# Shaping a nanobody against a Sel1 repeat protein

Our target was a Sel1 repeat family protein from Sedimenticola, possibly a single domain of it: MKPNRKLFLAAALAALISTPLHADLEAGLEAYAKGDHAEAYRQYKQAAEAGDVDAFGKLAGMYLYGVGTEKDYSKSYIWFGMAQHGGDKYAEKFKLAASSAMTLDKVKKAEEILAGYIKRLEE

We started from this nanobody: QVQLVESGGGLVQPGGRLRLSCAASGFTIGRGIMQWYRQSPGTERELVAAIFSPGGATDYGDSVKGRFTISRDNAKTTVYLEMNSLKPEDTATYYCSALTWQGEYWGRGTQVTVSS

The predicted pose of the binder on its target:
Amino acid sequence: MKPNRKLFLAAALAALISTPLHADLEAGLEAYAKGDHAEAYRQYKQAAEAGDVDAFGKLAGMYLYGVGTEKDYSKSYIWFGMAQHGGDKYAEKFKLAASSAMTLDKVKKAEEILAGYIKRLEE
Amino acid sequence: QVQLVESGGGLVQPGGRLRLSCAASGFTIGRGIMQWYRQSPGTERELVAAIFSPGGATDYGDSVKGRFTISRDNAKTTVYLEMNSLKPEDTATYYCSALTWQGEYWGRGTQVTVSS
């Protein structure tokens, strides 16, 4: 007896919704190890936006070096700042690396955005 | 998968010079921060020099500023430490380190001994 298409889709959606917090990060790490950088970026971005602190530095690095996405030093700076706040011991050096490639005006703007995000997390 | 192999250490008289090399594999040296650390027996590892990517900015420990120069050659996947005006207090095991956004990696070290 084959499963109903609606039941199969519902079970797949329920499994996706109930996926453990680190599943997107783990999928990203696997994609990266296989050299599928575009998929790694998509998975790291999903994990980071869902609040997985361990994905922040991974996503920030993708922006810093243009791996799986275009380089974006401002996004890199902000996501490394979020990682630093979350206890990532490597993030400070990479945040400085990103800022060394930015104008002072762009650094000031990125700091304002980062400060806003950190304030929301602390509330 | 990441491998770092230091070479160029040895015995040198005070005031001498050495060039250390760190050959990297399994890692794009333009996509991380390459560092030299040193450690003497009974002490903690201390930062000697770093070269940043992007931008190529460098940073040095206070005791080596003006005497040591870090550089990289991306085509050879190699990082260098040019050590001039060596002093007995520079005697240590020197370690190459790659700090990537995926993790931190260390070489086995190379011994530098500065003695008359």

Let's begin with the site, numbering each chain sequentially rather than by an antibody scheme. It was almost entirely helical. At one end, the nanobody's CDR3 loop laid W101 and Q102 against a patch that included target Y32 and K58. CDR1 and CDR2 both met target Y65, and CDR2 also reached target L64, Y73 and A97. Binder I33 and L99 rested on target K93 and F94.

All the structures and shifts in binding you'll meet here were computed, not measured. Each candidate was built from the best design so far and compared with it.

## W101F and Q102M

The first candidate combined W101F and Q102M in CDR3, and was predicted to improve binding greatly. F101 kept the tryptophan's contacts with target Y32, K58, G61 and Y65, while exchanging F94 for M62. M102 lay against target Y32 and K58, replacing a hydrogen bond to the lysine with packing. Binder G32 lost its backbone hydrogen bond to target Y65. Nonpolar fit may have outweighed those bonds, though we can't divide the credit. Both changes were carried forward.

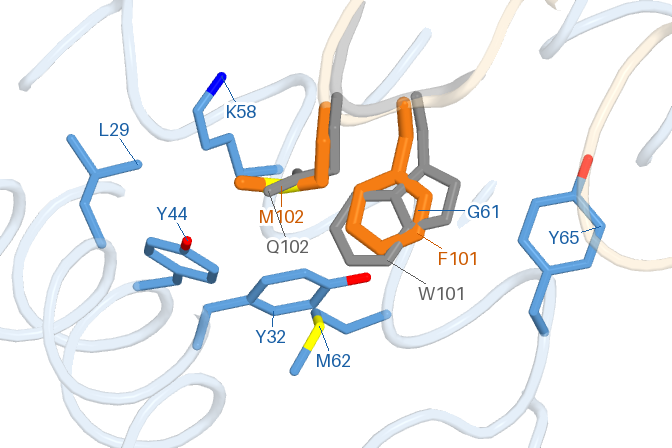
W101F and Q102M near target Y32, K58, M62 and Y65, with old side chains gray, new ones orange and target residues blue. Only one of the repeated predictions is pictured each time, with dashes for its possible hydrogen bonds; the description keeps to bonds found in a majority of the models.

## S53H and P54Y

In CDR2, S53H with P54Y was predicted to impair binding severely. S53 had made a backbone hydrogen bond to target Y65, and P54 had nestled against target L64, Y73 and A97. The candidate could not be placed reliably, so crowding by the two larger rings is only a guess. Neither change stayed.

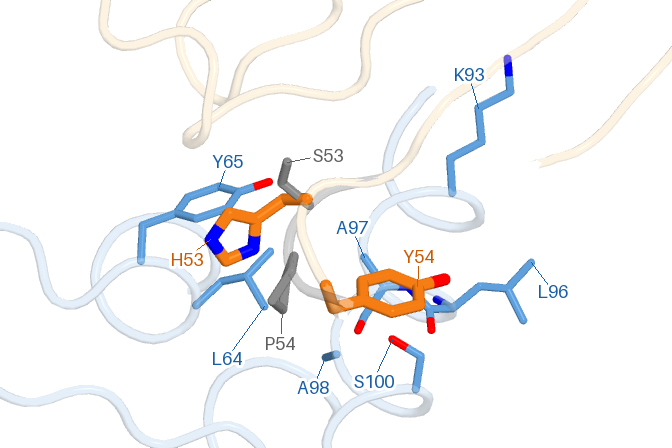
S53H and P54Y laid onto the earlier design's pose, near target L64, Y65 and A97.

## G32V and L99V

Next came G32V in CDR1 and L99V in CDR3, together predicted to impair binding greatly. Binder position 32 still only grazed target Y65, and V99 met target Y90 and F94 as leucine had. The contacts don't explain the loss, and the pair was dropped.

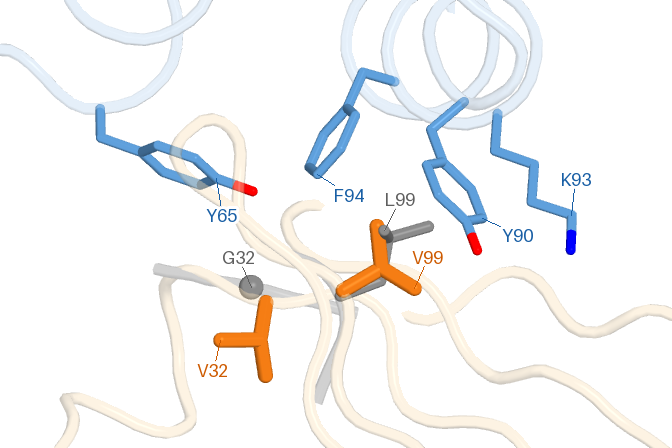
G32V and L99V with target Y65, Y90, K93 and F94.

## R31Q and A57L

Pairing R31Q in CDR1 with A57L in CDR2 was predicted to improve binding. Q31 stayed against target Y65 but gave up the arginine's contact with V67. Binder A57 had lacked a steady partner, whereas the longer leucine reached target L96. That added hydrophobic contact is a plausible reason, although neither change was tried alone. Both were kept.

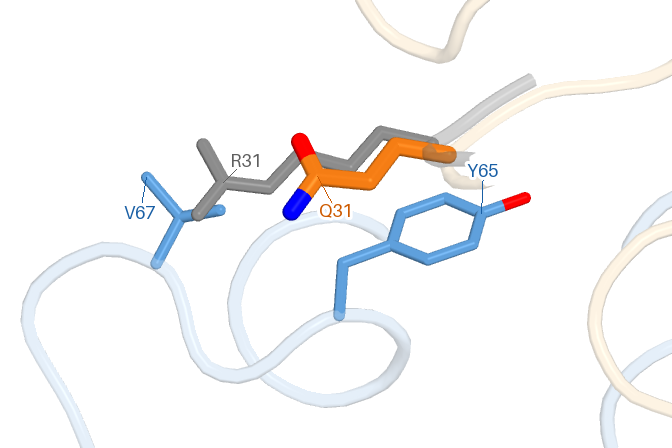
R31Q beside target Y65 and V67.

## P54L

On its own, P54L in CDR2 was predicted to impair binding sharply. Leucine retained target L64 and Y73 but lost A97. Next door, binder S53 traded its backbone hydrogen bond to target Y65 for another hydrogen bond and packing with that residue. Proline restricts the backbone, so it may have held the loop in a shape that suited this surface. It remained in place.

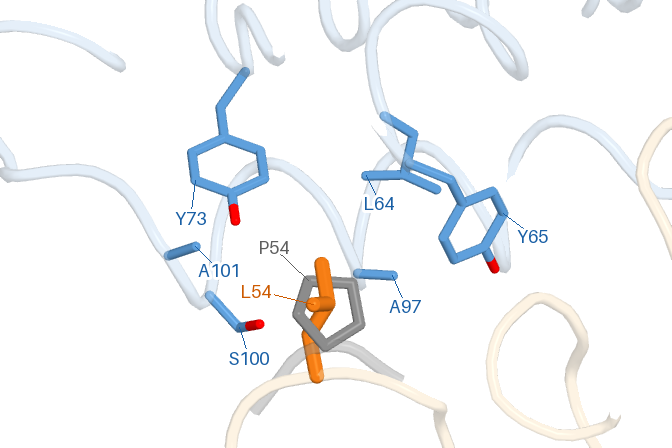
P54L among target L64, Y65, Y73 and A97.

## F52Y and L99V

This candidate joined F52Y in CDR2 to L99V in CDR3, and was predicted to impair binding. F52 had covered target K93, L96 and A97, but Y52 held only K93, and binder L57 lost target L96 too. V99 kept target Y90 and F94. Thinner packing around target L96 could account for the result, but either change might have caused it. Both were set aside.

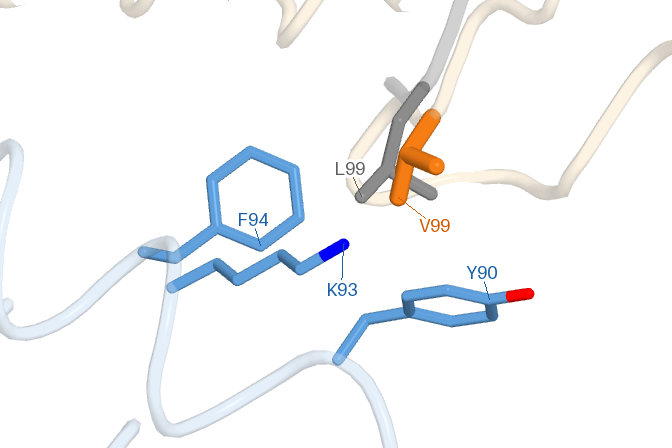
L99V facing target Y90, K93 and F94.

## F101W and M102D

Back in CDR3, F101W with M102D was predicted to impair binding heavily. Tryptophan kept all the phenylalanine's partners and added target Y44, while aspartate scarcely reached target Y32 and K58, where methionine had packed. You might expect an acid to pair with that lysine, but no salt bridge appeared. Perhaps the patch preferred a long nonpolar neighbor, though the larger ring may also have cost something. F101 and M102 stayed.

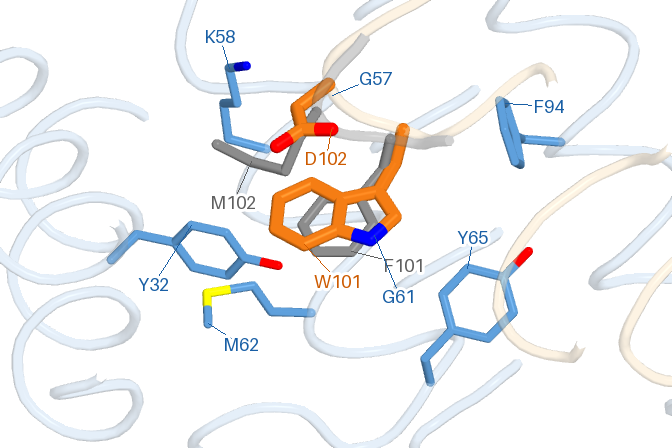
F101W and M102D near target Y32, K58, M62 and Y65.

## G32A

Adding one methyl group in CDR1, through G32A, was predicted to improve binding. Like glycine, alanine only brushed target Y65, but elsewhere binder L99 gained contact with target K93. Alanine allows fewer backbone shapes, so it may have steadied the loop. This became the best design so far.

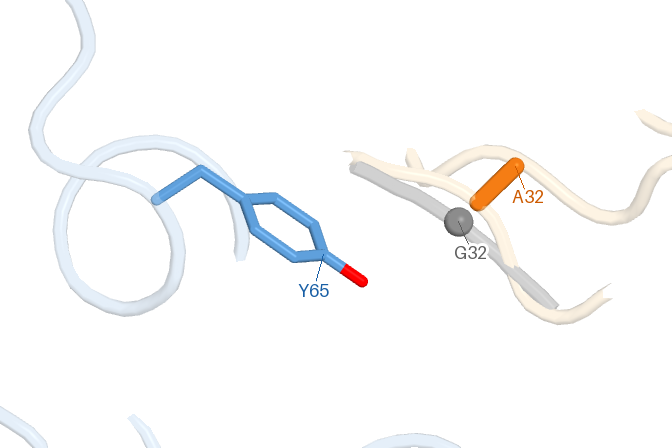
G32A beside target Y65.

## I29F

With I29F, also in CDR1, predicted binding was essentially unchanged. Neither side chain had a lasting contact with the target. Binder Q31 gained a backbone hydrogen bond to target Y65 while binder P54 lost target A97, shifts that may have offset each other. Isoleucine was retained.

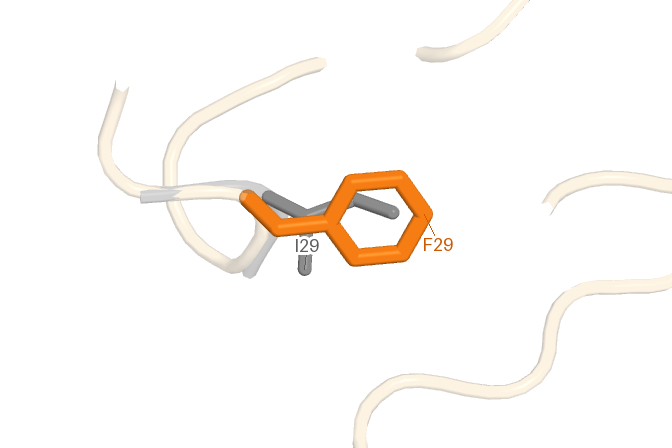
I29F, with no target residue close enough to be drawn.

## L99Y and T100R

The neighboring CDR3 changes L99Y and T100R were predicted to impair binding greatly. Y99 kept target Y90 and F94 but lost K93. T100 had just skimmed target F94, whereas R100 formed a hydrogen bond to target Y32. That bond apparently could not repay the cost of fitting in more bulk or a new charge, and the pair was discarded.

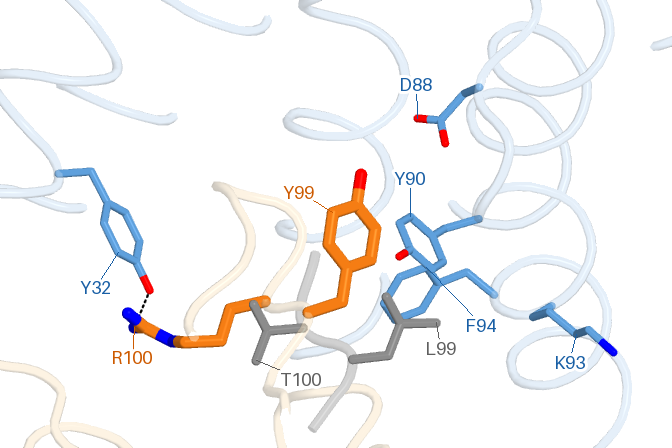
L99Y and T100R with target Y32, Y90, K93 and F94.

## G30T and F52Y

G30T in CDR1, together with F52Y in CDR2, was predicted to improve binding, and both went forward. T30, like glycine, made only glancing contact with target Y65. This time Y52 preserved the phenylalanine's packing on target K93, L96 and A97. These contacts don't reveal the source of the gain. Notice, though, that F52Y had also appeared in a losing pair: the result for a pair isn't a verdict on each member.

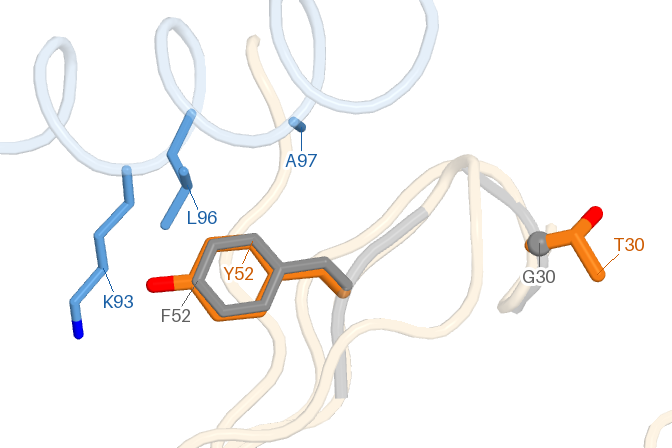
G30T and F52Y, with target K93, L96 and A97.

## I33L and F101V

A candidate carrying I33L in CDR1 and F101V in CDR3 was predicted to impair binding severely. L33 met target K93 and F94, just as isoleucine had. V101 kept target G61 and picked up F80 and F94, but lost Y32, K58, M62 and Y65. The missing ring is the likelier cause, since valine is too small to span the same surface. Neither change was adopted.

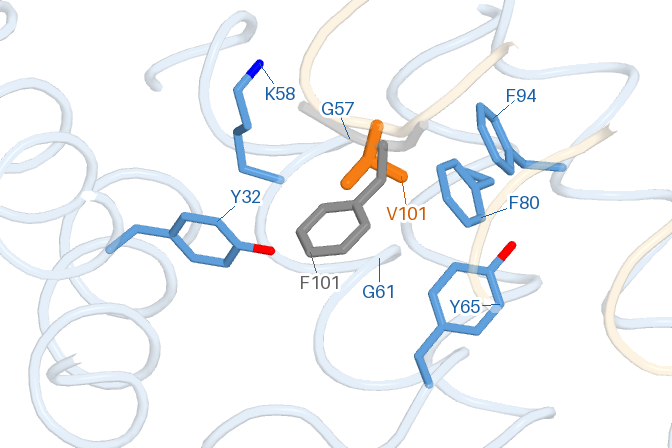
F101V among target Y32, K58, G61, Y65, F80 and F94.

## I33V and S53L

Combining I33V in CDR1 with S53L in CDR2 was predicted to impair binding. The shorter V33 held target F94 but no longer reached K93. L53 preserved the backbone hydrogen bond to target Y65, and binder P54 gained contact with that tyrosine. The lost lysine contact may have mattered, though we can't clear the leucine. Both changes were left behind.

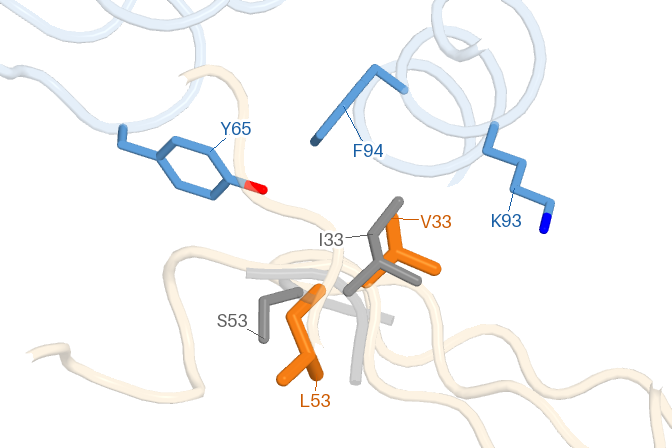
I33V and S53L near target Y65, K93 and F94.

## Y52W and P54F

Within CDR2, Y52W and P54F were together predicted to impair binding. W52 kept the tyrosine's partners and added a hydrogen bond to the backbone of target K93. F54 touched target Y65 in place of Y73, and binder S53 lost its backbone hydrogen bond to Y65. That bond had also vanished with P54L, which again suggests that proline organized the loop. The candidate went no further.

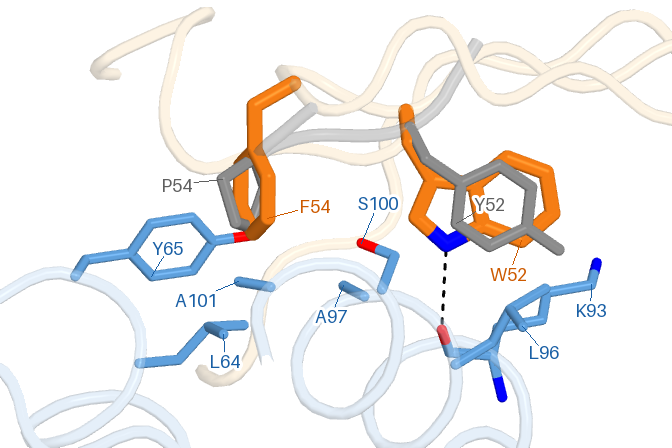
Y52W and P54F with target L64, Y65, K93, L96 and A97.

## L57F

The CDR2 change L57F left predicted binding about level. Phenylalanine rested on target L96 just as leucine had, suggesting that either hydrophobic side chain could serve. The best design so far kept its leucine.

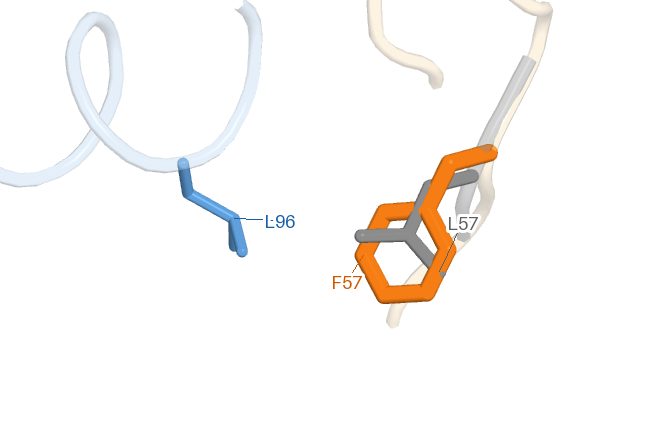
L57F beside target L96.

## L99S

In CDR3, L99S was predicted to impair binding. Serine still touched target K93 and F94 and made a hydrogen bond to the lysine, but it lost target Y90. Y37, in the binder's framework, also lost its hydrogen bond to target K93. The candidate seems to have swapped one polar bond for another while giving up nonpolar packing, and L99 stayed.

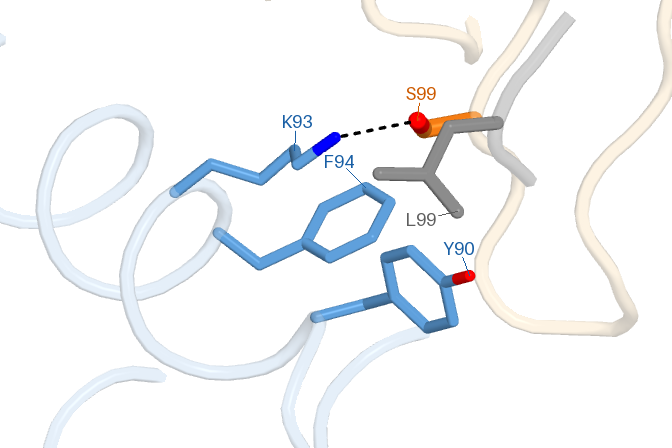
L99S facing target Y90, K93 and F94.

## Y52Q

Taking the ring out of this CDR2 position with Y52Q was predicted to impair binding. Glutamine kept only target A97, losing K93 and L96. A broad aromatic face probably covered that stretch of helix better than a flexible polar chain could. Tyrosine was retained.

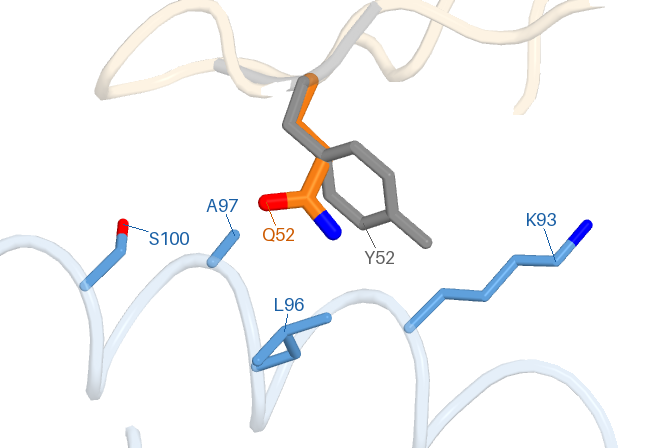
Y52Q near target K93, L96, A97 and S100.

## P54W and L99F

P54W in CDR2, paired with L99F in CDR3, was predicted to impair binding greatly. Proline had fitted against target L64, Y73 and A97, and leucine against target Y90, K93 and F94. No dependable arrangement emerged for this candidate, so we have no new contacts to read, and excess bulk remains a conjecture. Neither change was kept.

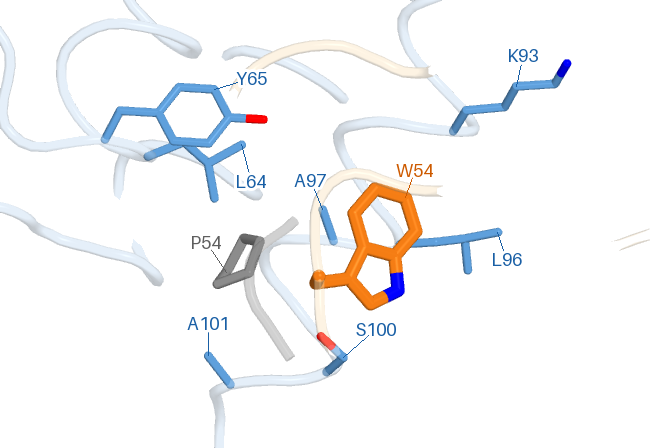
P54W laid onto the earlier design's pose, near target L64, Y65 and A97.

## The resulting nanobody

The best design overall was the candidate that added G30T and F52Y: QVQLVESGGGLVQPGGRLRLSCAASGFTITQAIMQWYRQSPGTERELVAAIYSPGGLTDYGDSVKGRFTISRDNAKTTVYLEMNSLKPEDTATYYCSALTFMGEYWGRGTQVTVSS

It carried G30T, R31Q, G32A, F52Y, A57L, W101F and Q102M. Its interface was modelled with confidence, and it was predicted to bind far better than the starting nanobody.

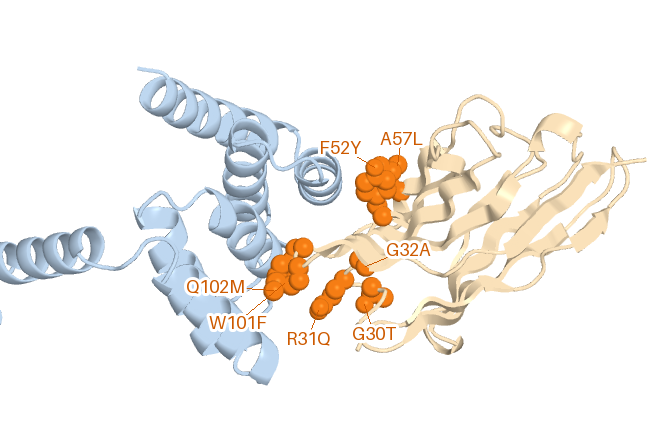
The whole final complex, with the target pale blue, the binder pale orange and side chains that differ from the start as orange spheres.

## What this target wants from a binder

The predictions favor closely fitted, largely nonpolar side chains along these helices. In CDR3, that means phenylalanine at 101, spanning target Y32, K58, G61, M62 and Y65, with methionine beside it at 102. Binder I33 and L99 together cover target Y90, K93 and F94. Remember that a lysine offers a hydrocarbon stem for packing as well as a charged tip.

In CDR2, they favor an aromatic ring at 52 over target K93, L96 and A97, proline at 54, and leucine or phenylalanine at 57 against target L96. In CDR1, alanine is preferred to glycine at 32. Hydrogen bonds complete the modelled interface, from binder Q35 and Y37 to target K93, from binder E104 to target Y90, and the backbone bond between binder S53 and target Y65.

The predictions argue against replacing binder P54 or L99, since every candidate that did so fared worse, although most carried a second change. They also discourage removing the ring at binder position 52 and, on the evidence of pairs, putting valine at 101 or aspartate at 102. And they repeatedly disfavor candidates that gain a hydrogen bond while giving up existing packing.